Designing a minibinder against a DUF1559 domain-containing protein

The target is a DUF1559 domain-containing protein from Planctomycetota, possibly just one domain of it. Its binding site is a largely hydrophobic surface built from strands, loops and a little helix.

Target sequence: MATRPIFDGPGAPVSLRKDSAWGTYDSPTHYTYKGRTYTMNRNGLAGSFGLNGYLLDIPDRSQYEGAMPAAYGWRDLPHVANADTVPMFLDALRFDLWPNHVDAPASSEMGQLAGARMTQCCVNRHDGAVNCLFVDGSVRKVGLKELWTLKWHRSFNTAGPWTKAGGVLPYDWPQWMRPFKEY

Starting binder, 63 residues: SMLPEIADSLKEMAESGFDFDKSFIKILIKVLKRQLNKATSPEDKKAIESAIEALEKKLKEKS

Here is the predicted structure of the unmutated complex.
Amino acid sequence: MATRPIFDGPGAPVSLRKDSAWGTYDSPTHYTYKGRTYTMNRNGLAGSFGLNGYLLDIPDRSQYEGAMPAAYGWRDLPHVANADTVPMFLDALRFDLWPNHVDAPASSEMGQLAGARMTQCCVNRHDGAVNCLFVDGSVRKVGLKELWTLKWHRSFNTAGPWTKAGGVLPYDWPQWMRPFKEY
Amino acid sequence: SMLPEIADSLKEMAESGFDFDKSFIKILIKVLKRQLNKATSPEDKKAIESAIEALEKKLKEKS
């Protein structure tokens, strides 16, 4: 169950305490998006689901979310190829998600706010899976190791180093993930 | 069913101060309407309709 924090002050991000629903947002009072700084609303943003950030309108030449190229963005949403493999909204510890195929998994089954970007949705909320809404409108559970096979952005390698096709070994996974289905 | 939880979360996000792109909101509404057409559970339908309403309000605010 997600909680709804209230953020009503200037300054650095306020880290939310994890709750019993395995969900939290770290929603800063000030937020930078598309090169602009915004003040979050008086109620803040809280929840247990996040958006695929690459579906947002990314400025042409800006590097985004830790130097992500703007070319990764889908830009032309009506013509998204393989839309049933493009995640739109899913279980997460952050309201906007920017995974890349080289991101390491979370060190904890409760996920990880600080770390590689995938760690923010690599969260064991549904017995080795997360709930996901896809761009084609389908809704299904996604295996935690399956996350690295989804087409998060235009240049995402769906056969990258954390997939069977990319050569991942069972022992490469952190111990808490080793029982889960390989992809 | 996972639809009520997803729909409720989208509603909360639509009611937030986050500056969603109009094109993104439009796609979310389209996706939710496809789910509404397939829904058979009253709980699913109510949650999806409430989320669509919140997103449509957000879209109008950006007009």

The binder's first helix lies against target Phe49, Phe89 and Val139. The following loop reaches target Tyr33, Tyr38 and Asp57, and the second helix covers target Leu77, Met88 and Leu133. All structures and binding outcomes here are computed, not measured in a laboratory.

Trial 1 changes binder leucine 10 to asparagine and phenylalanine 20 to histidine. The variant's predicted engagement with the target fades sharply. Leu10 in the first helix rests on target Phe89, and Phe20 in the loop on target Leu51, but the variant cannot be placed reliably. Polar side chains probably suit these greasy partners poorly, though neither mutation is tested alone.

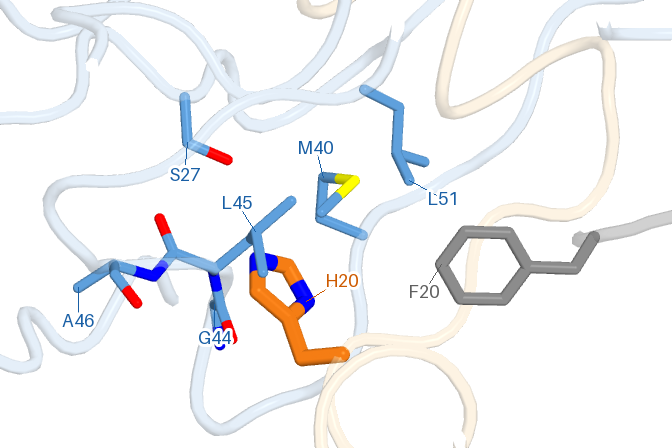
Phenylalanine 20 to histidine, overlaid on the earlier pose near target Met40, Leu45 and Leu51, with the old side chain gray, the new one orange and target residues blue. In every panel, a dashed line is a polar contact in that particular model; the description keeps to bonds found in a majority of the models.

Trial 2 changes aspartate 21 to serine and serine 23 to proline. Predicted binding is worse than that of the starting design. Binder Asp21 hydrogen-bonds to target Tyr33 and the Asp57 backbone and forms a salt bridge with target Lys34, while binder Ser23 grazes target Leu77. Neither replacement holds a contact, and the binder shifts. The lost polar interactions could be responsible, as could proline disturbing the second helix.

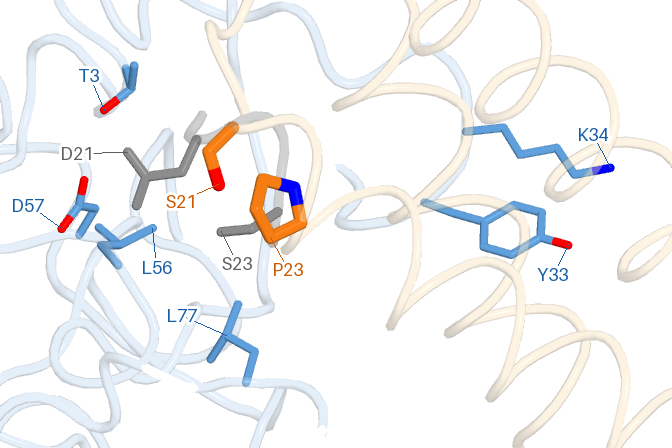
Aspartate 21 to serine and serine 23 to proline, near target Tyr33, Lys34, Asp57 and Leu77.

Trial 3 changes serine 9 to alanine. The modelled association is disfavored relative to the starting design. Both side chains sit against target Phe49 and Phe89 from the first helix, so the contacts do not explain why removing the hydroxyl hurts.

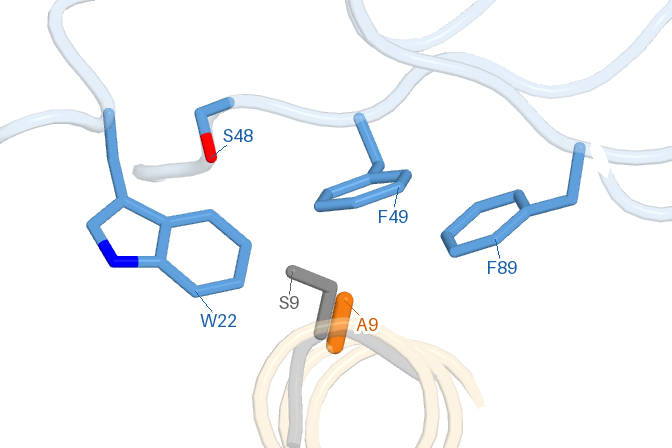
Serine 9 to alanine, beside target Phe49 and Phe89.

Trial 4 changes isoleucine 6 to glutamine and aspartate 19 to methionine. Should the binder carry both, its affinity is expected to hold roughly steady. Gln6 keeps target Phe49 but trades Leu133 and Val139 for Phe89. In the loop, Met19 keeps target Tyr38 and adds packing and a backbone hydrogen bond with target Tyr31. Binder Met2 loses its contacts, so gains and losses may cancel. Neither mutation is kept.

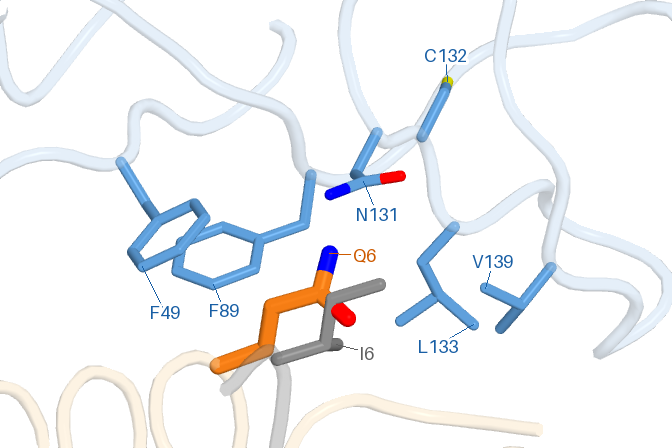
Isoleucine 6 to glutamine, among target Phe49, Phe89, Leu133 and Val139.

Trial 5 changes serine 16 to aspartate. In this binder, the mutation is a predicted setback for binding. Ser16, in the first helix, lightly brushes target Asn41 and Leu45, whereas Asp16 finds no lasting partner. A negative charge may be unwelcome here, but such faint contacts explain little.

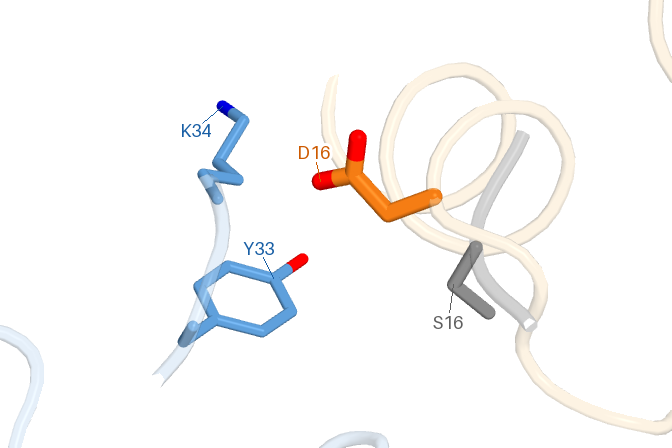
Serine 16 to aspartate, with the old binder overlaid on the new pose and target Tyr33 and Lys34 drawn.

Trial 6 changes leucine 3 to tyrosine. The mutation appears to compromise computed binding. Either residue leans on target Val139 from the start of the first helix. The larger, more polar ring may fit less well, although the contacts show no difference.

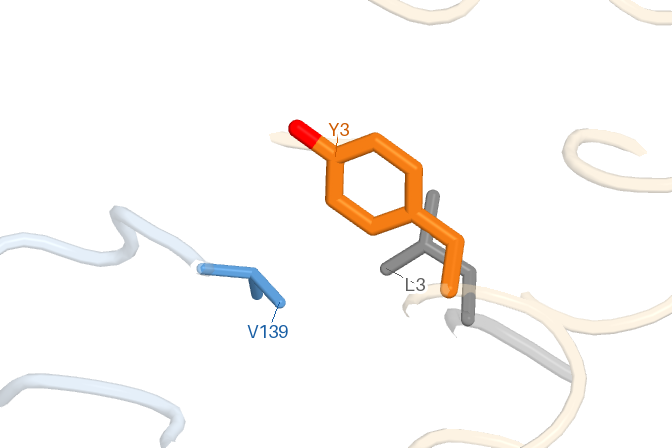
Leucine 3 to tyrosine, beside target Val139.

Trial 7 changes serine 9 to threonine and aspartate 21 to asparagine. Engagement with the target is predicted to weaken greatly. The binder shifts, and Thr9 meets target Leu45 instead of Phe49 and Phe89. Asn21 loses the aspartate's hydrogen bonds and salt bridge, only skimming target Asp57 and Arg75. Added bulk at the first position or lost charge at the second could contribute.

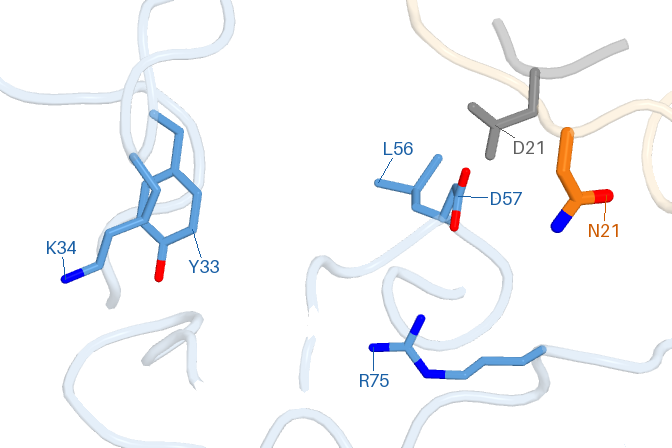
Aspartate 21 to asparagine, near target Tyr33, Lys34, Asp57 and Arg75.

Trial 8 changes binder arginine 34 to lysine. Predicted binding is better than that of the starting design. Both residues reach from the second helix to hydrogen-bond with the backbone of target Asp136. Lysine's smaller charged group may fit more easily, but the contacts leave the gain unexplained. This variant becomes the best design so far.

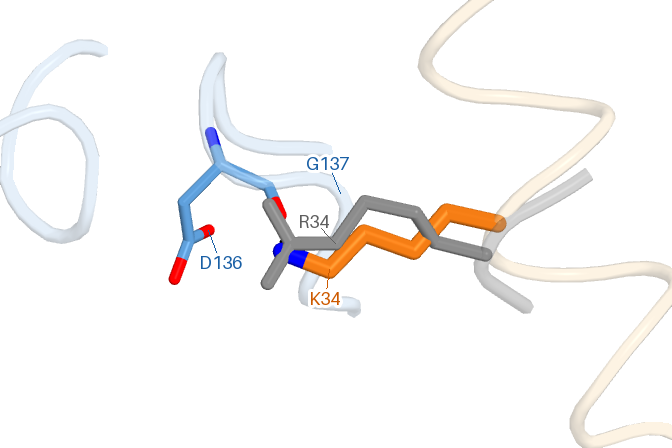
Arginine 34 to lysine, beside target Asp136 and Gly137.

Trial 9 changes aspartate 8 to asparagine and glutamate 12 to asparagine. The modelled association is favored over that of the best design so far. Binder Glu12 only grazes target Leu45 and Ala46, and neither Asp8 nor either asparagine holds a stable contact. Elsewhere, binder Ile27 gains target Pro78. Removing negative charge from the first helix may help indirectly. Both mutations are carried forward with Lys34.

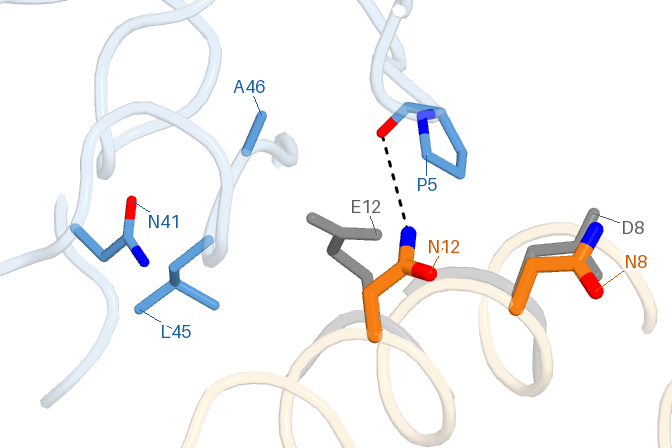
Aspartate 8 and glutamate 12 to asparagine, with target Asn41, Leu45 and Ala46.

Trial 10 changes methionine 2 to proline and aspartate 21 to serine. With this pair, affinity is expected to stay about level. Pro2 keeps target Asn131 but releases Val139 and Arg140, and Ser21 gives up the hydrogen bonds to target Tyr33 and Asp57. A new hydrogen bond from binder Glu5 to target Ser48 may compensate. Asp21 thus seems replaceable in some settings, but the pair is not kept.

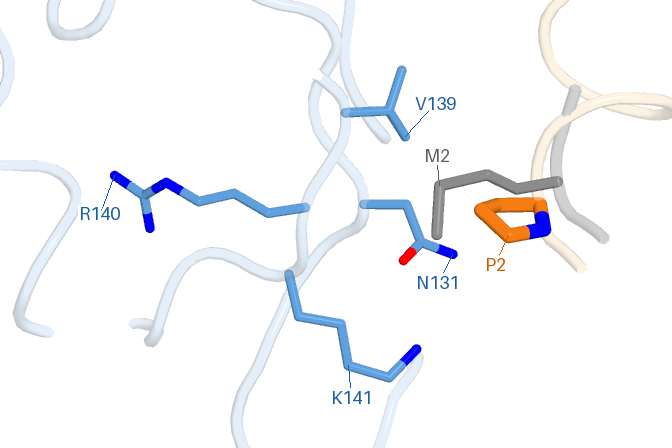
Methionine 2 to proline, near target Asn131, Val139 and Arg140.

Trial 11 changes serine 9 to alanine and phenylalanine 24 to glutamate. Together they are a large setback for predicted binding. Ala9 retains the serine's partners. Phe24, in the second helix, nestles among target Leu51, Leu55, Leu56, Leu77 and Met88, whereas Glu24 keeps only Leu56 and hydrogen-bonds to the target's Asp57 backbone. A charge in place of the ring probably suits this hydrophobic patch badly, though alanine may add to the loss.

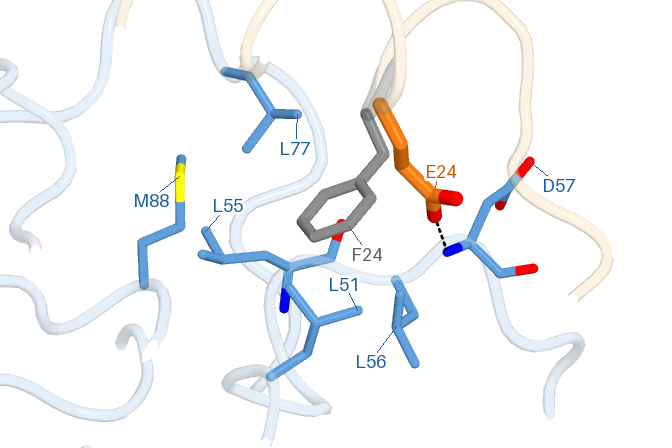
Phenylalanine 24 to glutamate, among target Leu51, Leu55, Leu56, Asp57, Leu77 and Met88.

Trial 12 changes serine 9 to alanine alone, now in the best design so far. It appears to compromise modelled binding, as in trial 3. Contact with target Phe49 and Phe89 persists, while binder Asp19 loses a hydrogen bond to target Tyr38. The preference for serine holds in both backgrounds, without a clear local cause.

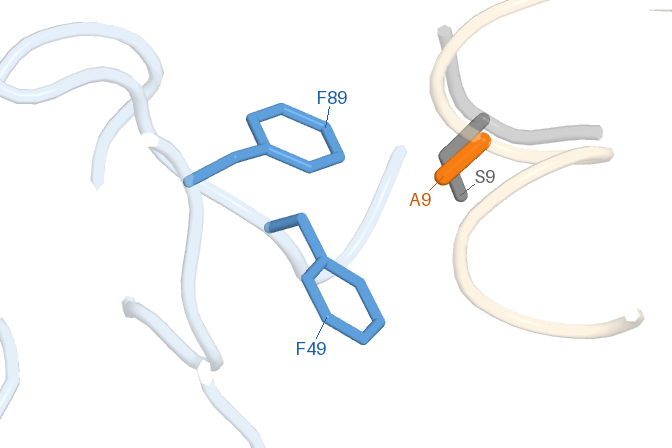
Serine 9 to alanine, against target Phe49 and Phe89.

Trial 13 changes serine 23 to glutamine and phenylalanine 24 to glutamate. The variant's computed engagement falls steeply. Where Ser23 only brushes target Leu77, Gln23 hydrogen-bonds to the backbone of target Arg75. Glu24 bonds to target Tyr33 but again retains only Leu56 of the hydrophobic patch. The new hydrogen bonds apparently cannot replace the ring's packing.

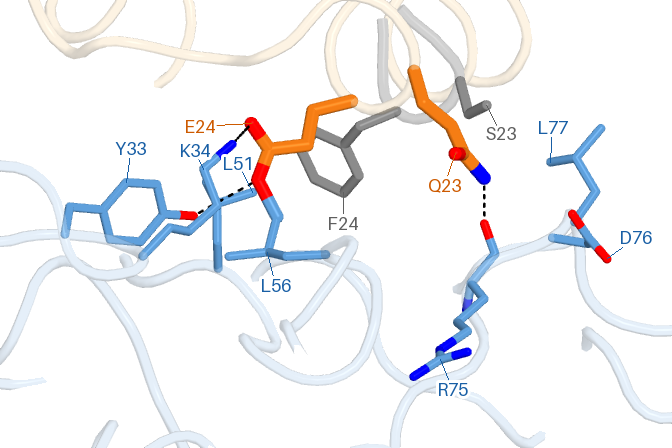
Serine 23 to glutamine and phenylalanine 24 to glutamate, near target Tyr33, Leu56, Arg75 and Leu77.

Trial 14 changes aspartate 21 to threonine. Predicted binding is far worse than that of the best design so far. Thr21 still touches target Asp57 but loses the hydrogen bonds to its backbone and to Tyr33, and binder Asp19 loses its bond to target Tyr38. Trial 10 loses these same bonds at no overall cost, so threonine's branched shape may suit the loop poorly, or Pro2 may have masked a penalty there.

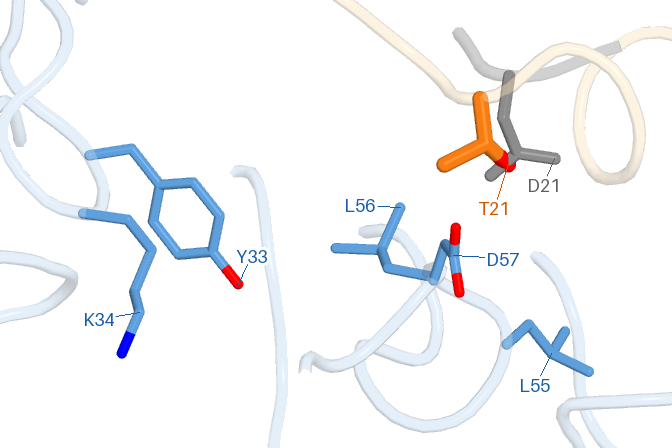
Aspartate 21 to threonine, near target Tyr33, Lys34 and Asp57.

Trial 15 changes serine 23 to glutamine and valine 31 to alanine. The modelled association is favored over that of the best design so far. Reaching farther than serine, Gln23 hydrogen-bonds to the backbones of target Arg75 and Leu77 and lies against Leu77 and Pro78. Ala31 loosens valine's contact with target Leu133 and Gly137, while binder Lys34 gains a salt bridge to target Asp136. Glutamine's bonds may drive the gain, or alanine may let the helix settle differently. Both mutations are kept.

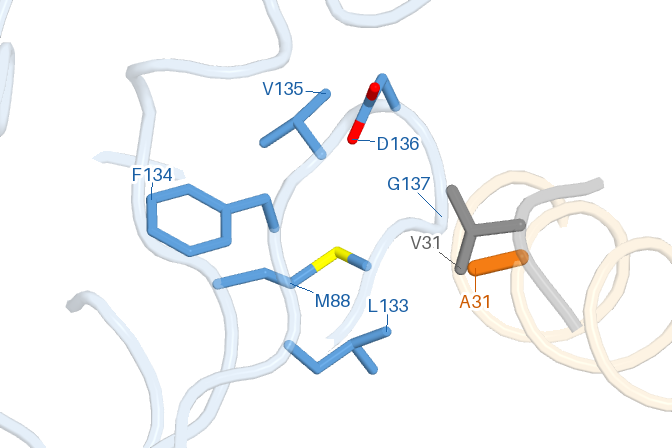
Valine 31 to alanine, near target Met88, Leu133, Asp136 and Gly137.

The overall best design comes from trial 15 and carries Asn8, Asn12, Gln23, Ala31 and Lys34. It is predicted to bind far better than the start, with a confidently modelled interface.

Final sequence: SMLPEIANSLKNMAESGFDFDKQFIKILIKALKKQLNKATSPEDKKAIESAIEALEKKLKEKS

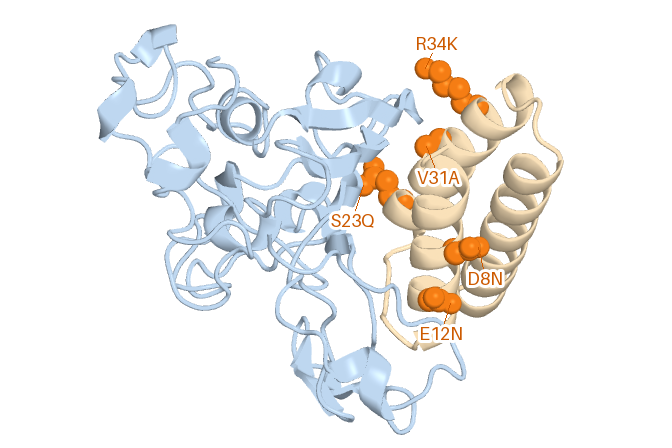
The final complex, with the target pale blue, the binder pale orange and side chains that differ from the start as orange spheres.

Against this target, the predictions favor a hydrophobic center: binder Phe24 against the target's leucine cluster and Met88, Leu10 on target Phe89, and Phe20 on target Leu51. Polar or charged replacements there fare very badly, although each is tested alongside another mutation. In the first helix, the predictions prefer Leu3 to tyrosine, Ser9 to alanine and Ser16 to aspartate, and they favor neutral asparagines, as a pair, over acids at positions 8 and 12.

Around that center, they favor polar side chains that reach the target's loop backbones: binder Lys34 at target Asp136, and Gln23, together with the small Ala31, at target Arg75 and Leu77. Aspartate remains the safest predicted choice at binder position 21, where serine is tolerated in one pairing and threonine is best avoided.